The target is a bacterial GAF domain-containing protein.

Target sequence: MSAPIHRLSVDELVPMVRSVLQTETDMIANMANIAALLFETLPQINWAGFYLWKEADRQLVLGPFQGRLACTRIPLGRGVCGTVAQNRETLVVPDVHAFPGHIACDAASESEIVLPVVARGALVGVLDIDSPVKDRFSDADRTRLKEVVSLLVATLEG

Starting minibinder sequence: QPLTEEEIREKAEEIVRKAVKAVAENKVDFKTYAYNSFVDQGLPLDFYKKHSEEFKEFFLKVLAQ

All structures, and every gain or loss in binding, are computed rather than measured.

## Design 1: D29N

Binder Asp29, in a loop, packs against target Ala98. Replacing it with asparagine is computed to be strongly unfavorable, and no reliable binding pose emerges. The mutation keeps the shape but removes the charge, which may help stabilize the binder's nearby second helix.

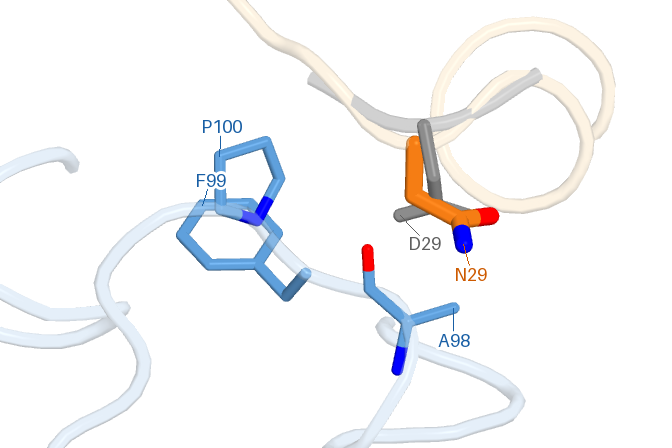
D29N on the parent pose near target Ala98, Phe99 and Pro100, with the old side chain gray, the new one orange and target residues blue. Each close-up shows one of several predicted models, with close polar atoms joined by dashes; the description keeps to bonds found in a majority of the models.

## Design 2: D29F

Phenylalanine replaces the same binder aspartate beside target Ala98. The computed effect is highly unfavorable, leaving the binder without a well-defined placement. A bulky ring may fit poorly in this loop.

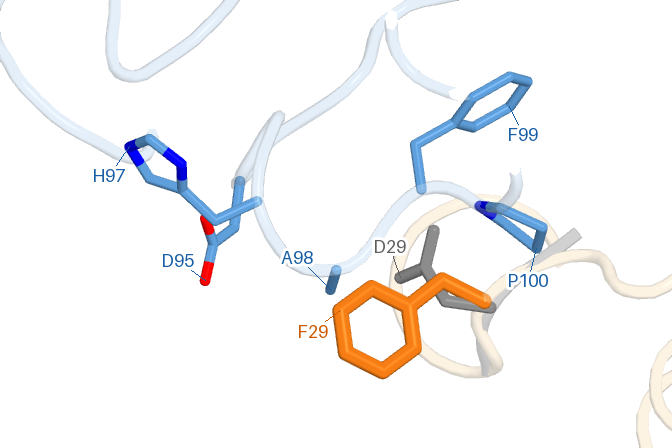
D29F on the parent pose near target Ala98, Phe99 and Pro100.

## Design 3: K27L+D29Y

Both mutations lie in the binder loop, where Lys27 grazes target Phe99 and Pro100 and Asp29 meets target Ala98. The pair is computed to be very unfavorable, with no dependable pose. Tyrosine may share phenylalanine's difficulty, although the leucine could also contribute.

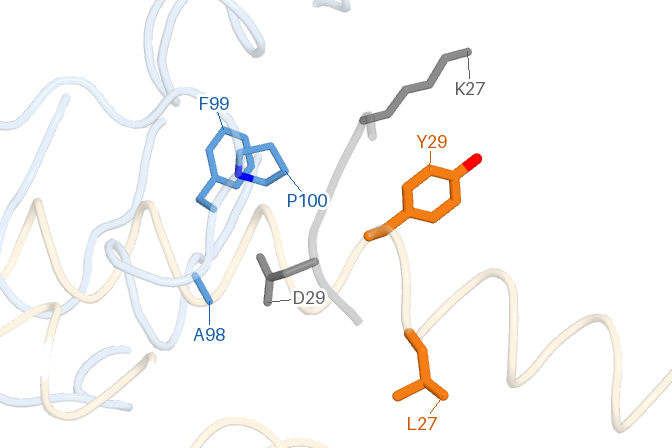
K27L+D29Y on the parent pose near target Ala98, Phe99 and Pro100.

## Design 4: D29I

Isoleucine puts a branched hydrocarbon in place of binder Asp29, against target Ala98. This is computed to be strongly unfavorable, and the complex becomes uncertain. The position may need a polar group more than additional hydrophobic surface.

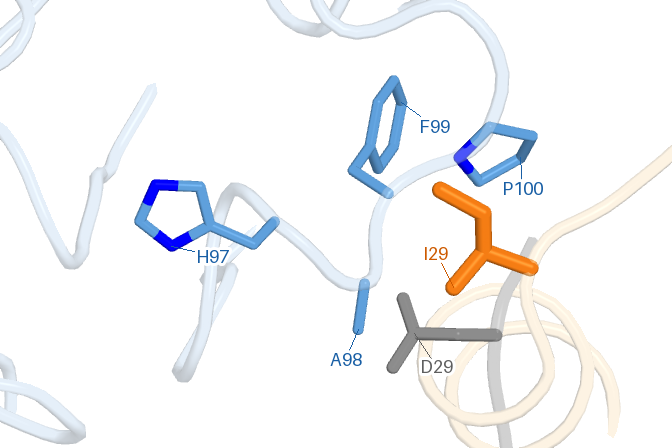
D29I near target His97, Ala98, Phe99 and Pro100.

## Design 5: D29L+D40Y

Binder Asp29 contacts target Ala98, while Asp40, in the binder's second helix, forms a salt bridge with target Arg142. Mutating both is computed to be highly unfavorable and yields no credible pose. Tyrosine cannot preserve the charge pair, but either mutation could be responsible.

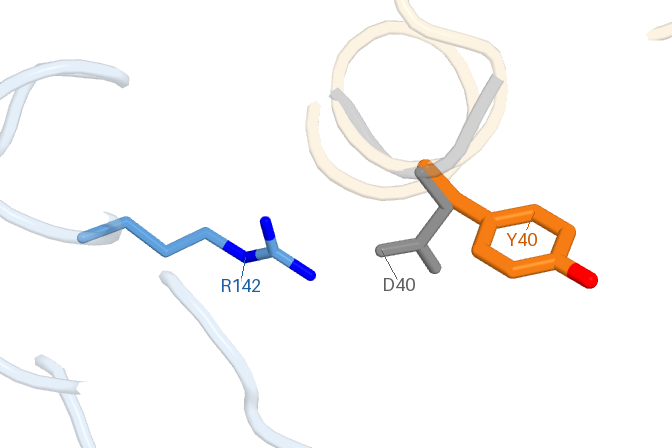
D40Y on the parent pose near target Arg142.

## Design 6: D29S+Y35K

Serine replaces binder Asp29 beside target Ala98. Lysine replaces Tyr35, a second-helix residue that packs on target Val92 and Pro94 and hydrogen-bonds to the backbone of target Phe137. The computed result is strongly unfavorable, with the binding mode unresolved. Losing the ring over a nonpolar patch is a plausible cause, though the serine's effect is not separated.

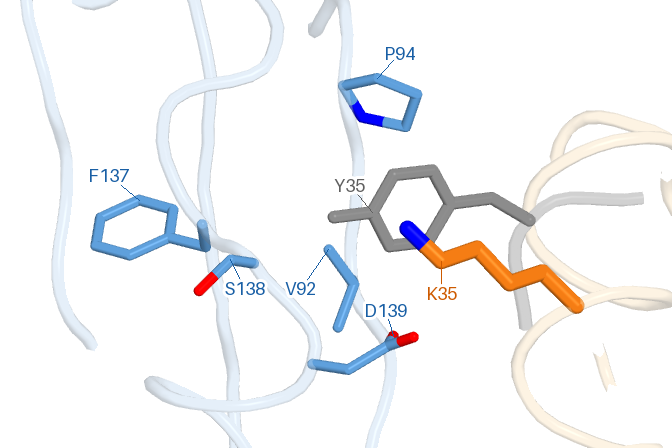
Y35K near target Val92, Pro94 and Phe137.

## Design 7: D29N+V39L

Asparagine again replaces binder Asp29 at target Ala98. Leucine replaces Val39, which rests against target Asp139 and Arg142 from the second helix. The combination is computed to be favorable and becomes the parent sequence.

Binder Asn29 still touches target Ala98, while Leu39 keeps valine's contacts and also reaches target Val92. Binder Tyr35 shifts its hydrogen bond from the target's Phe137 backbone to its Asp135. Because D29N alone is unfavorable, the gain points to leucine, whose longer side chain probably improves hydrophobic packing.

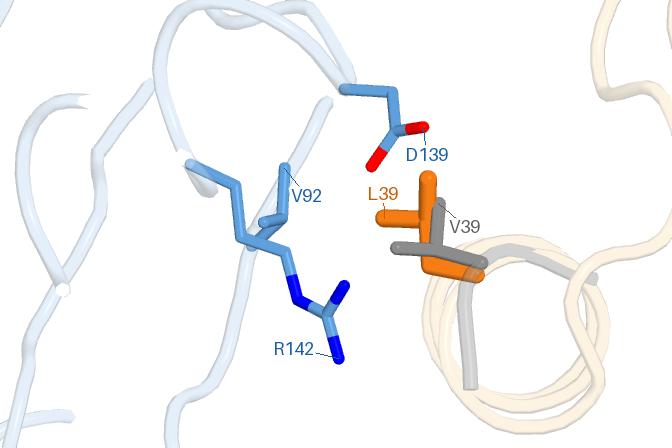
V39L near target Val92, Asp139 and Arg142.

## Design 8: T32S

In the new parent sequence, Thr32 of the second helix packs against target Leu91, Val93 and Phe99. Serine here is computed to be very unfavorable, and no trustworthy pose remains. It keeps the hydroxyl but lacks the methyl group, which probably fits against this hydrophobic surface.

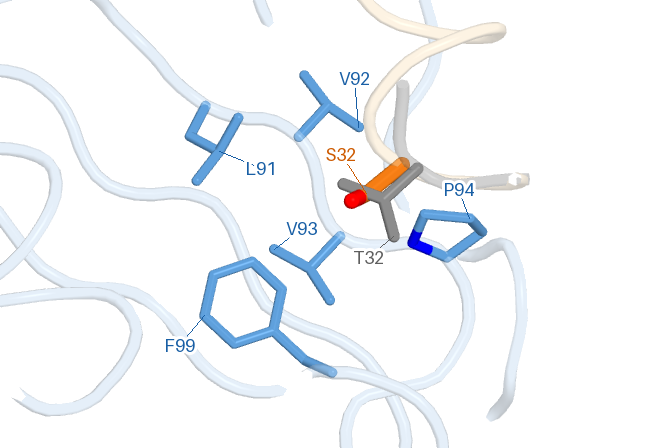
T32S on the parent pose near target Leu91, Val93 and Phe99.

## Design 9: N29I

Isoleucine returns to binder position 29, now replacing the asparagine next to target Ala98. The mutation is computed to be strongly unfavorable, with no clear docking arrangement. Leu39 thus does not compensate for it. Aspartate and asparagine often cap the start of a helix, a possible role here that isoleucine cannot fill.

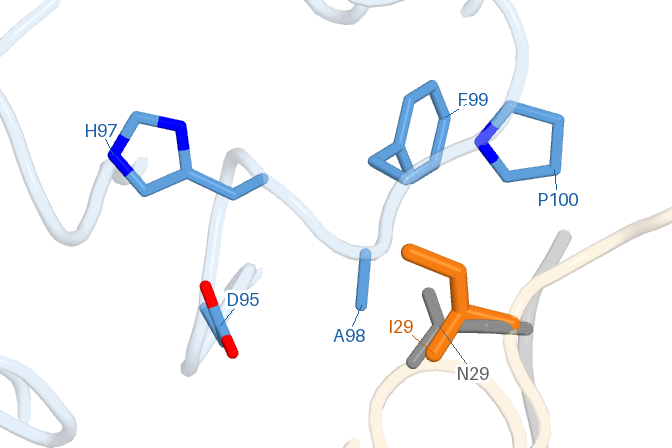
N29I on the parent pose near target Ala98, Phe99 and Pro100.

## Design 10: N26Y+K31D

Binder loop residue Asn26 lies against target Pro100. Lys31, in the second helix, packs on target Pro94 and forms a salt bridge with target Asp135. Together the mutations are computed to be highly unfavorable, giving no reliable complex. An aspartate facing target Asp135 would likely be repelled, although the tyrosine may also interfere.

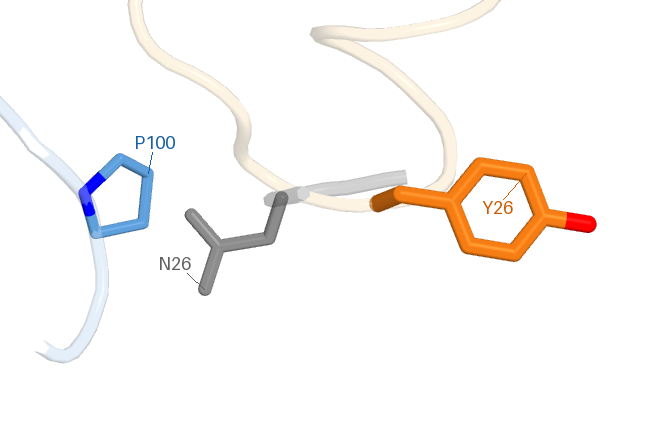
N26Y on the parent pose near target Pro100.

## Design 11: K31Y

Tyrosine alone replaces binder Lys31, which contacts target Pro94 and pairs with target Asp135. A large unfavorable effect is computed, and the pose is uncertain. A ring can pack against proline, but it apparently cannot substitute for a flexible, positively charged side chain here.

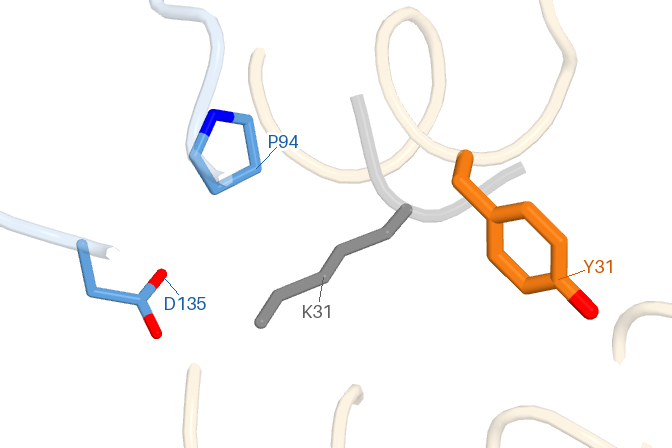
K31Y near target Pro94 and Asp135.

## Design 12: K27E+N29Q

Glutamate reverses the charge of binder Lys27, which brushes target Phe99 and Pro100, and glutamine lengthens Asn29 beside target Ala98. This design is computed to be strongly unfavorable and has no convincing pose. The longer amide may be misplaced, but the charge reversal is an equally open explanation.

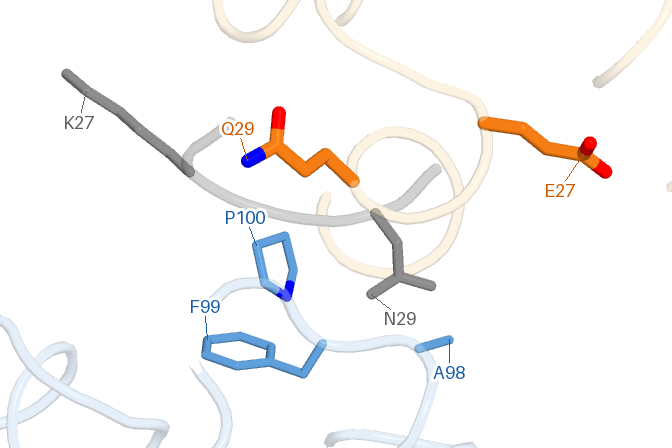
K27E+N29Q near target Ala98, Phe99 and Pro100.

## Design 13: L39A

Binder Leu39 packs against target Val92, Asp139 and Arg142. Shortening it to alanine is computed to be very unfavorable, with no settled placement on the target. Together with the valine comparison, this suggests that the site rewards a side chain long enough to reach target Val92.

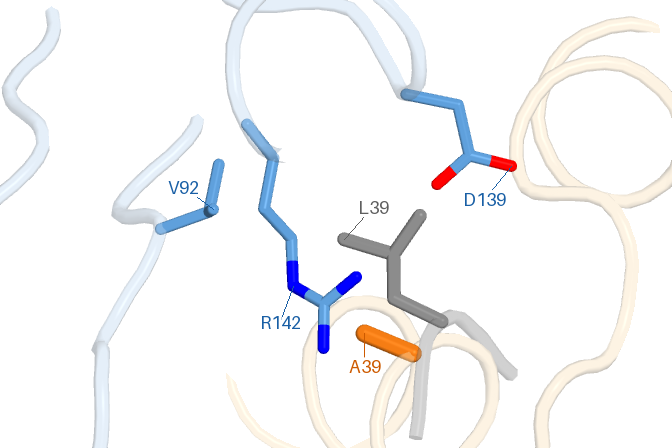
L39A near target Val92, Asp139 and Arg142.

## Design 14: A34M+L60E

Neither Ala34, in the binder's second helix, nor Leu60, in its third, contacts the target consistently. The two mutations are computed to be favorable, and both enter the parent sequence. The new residues also lack persistent target contacts, so the interface does not explain the gain. An effect on the binder's own fold is possible, and neither mutation can be credited individually.

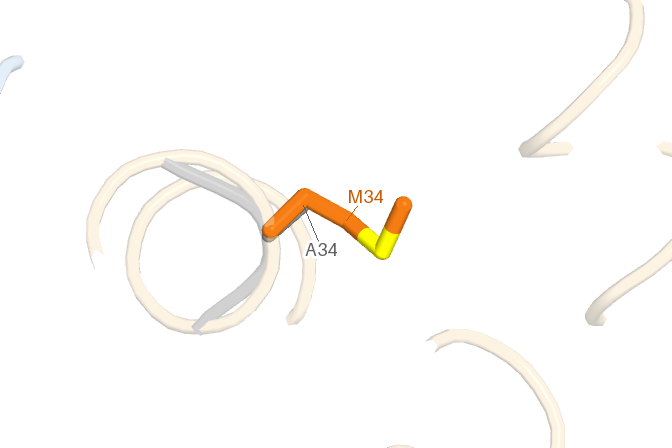
A34M, with no target residue close enough to be drawn.

## Design 15: K27F+N29I

Hydrophobic residues replace binder Lys27, at the edge of target Phe99 and Pro100, and Asn29, against target Ala98. The outcome is computed to be highly unfavorable, without a dependable pose. N29I is already unfavorable alone in the previous parent, so this says little about phenylalanine at position 27.

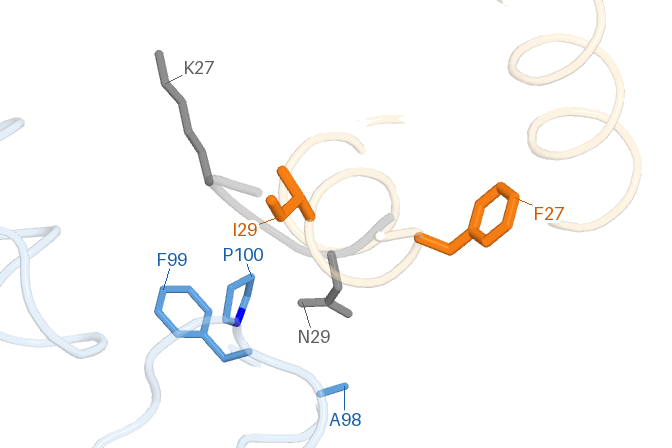
K27F+N29I near target Ala98, Phe99 and Pro100.

## Design 16: T32I+K49L

Binder Thr32 now packs against target Val93, Pro94 and Phe99, and Lys49, in the third helix, forms a salt bridge with target Asp135. Replacing both is computed to be strongly unfavorable and leaves the binding mode undefined. Isoleucine may crowd a site suited to threonine, and leucine cannot pair with aspartate, but their contributions are not separated.

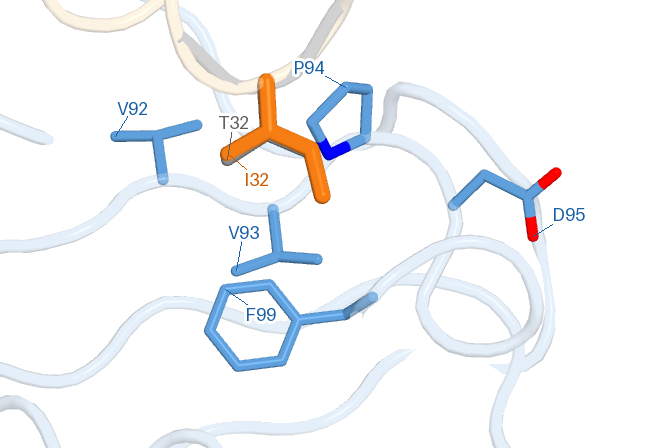
T32I on the parent pose near target Val93, Pro94 and Phe99.

## Design 17: V28I

Binder loop residue Val28 makes only glancing contact with target Phe99 and Pro100. Isoleucine is computed to be favorable and is carried forward. Ile28 packs against target Phe99, suggesting that the extra carbon closes a gap to the ring while preserving valine's branched shape.

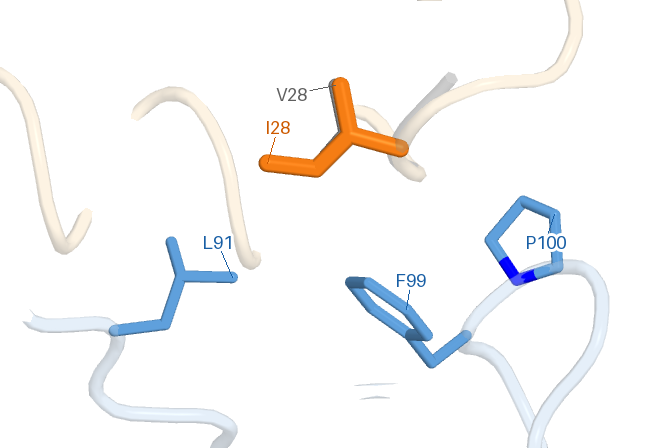
V28I near target Leu91, Phe99 and Pro100.

## Final design and target preferences

Design 17 is the best overall, carrying V28I+D29N+A34M+V39L+L60E. Its predicted binding is far better than that of the starting design, and its interface is modelled with confidence.

Final sequence: QPLTEEEIREKAEEIVRKAVKAVAENKINFKTYMYNSFLDQGLPLDFYKKHSEEFKEFFEKVLAQ

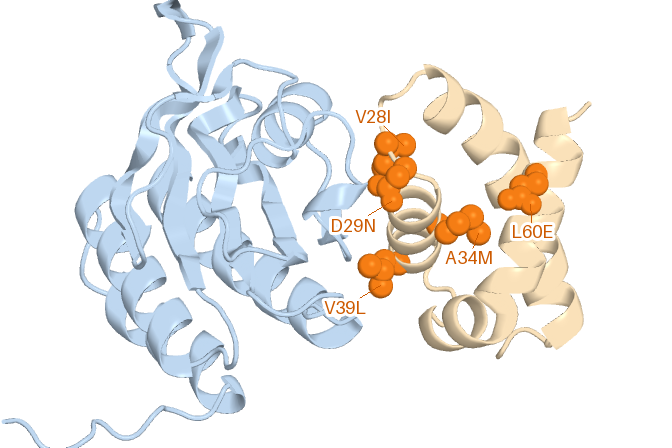
The final complex, with the target pale blue, the binder pale orange and side chains that differ from the start shown as orange spheres.

The predictions favor closely fitted packing along the target's Leu91 to Pro94 segment and its Ala98 to Pro100 stretch. On the binder, this means leucine at 39 reaching target Val92, isoleucine at 28 against target Phe99, and threonine at 32 against target Val93, Pro94 and Phe99. Binder Tyr35 covers target Pro94 and hydrogen-bonds to target Asp135. Binder Asn36, never varied, packs on target Leu91 and Val92 and hydrogen-bonds to the latter's backbone.

The favored design also complements the target's charges, with binder Asp40 opposite target Arg142 and binder Lys49 opposite target Asp135. Lysine remains preferred at binder position 31, although in the final model it packs on target Pro94 without its earlier salt bridge. In the binder loop, Asn26 meets target Pro100, and position 29 favors a short polar residue: aspartate, or asparagine when Leu39 is present.

The predictions argue against bulky or hydrophobic residues at binder position 29, tyrosine at 31, and trimming the side chains at 32 or 39. Replacing binder Asn26, Lys27, Tyr35, Asp40 or Lys49 also warrants caution, though that evidence comes only from paired mutations.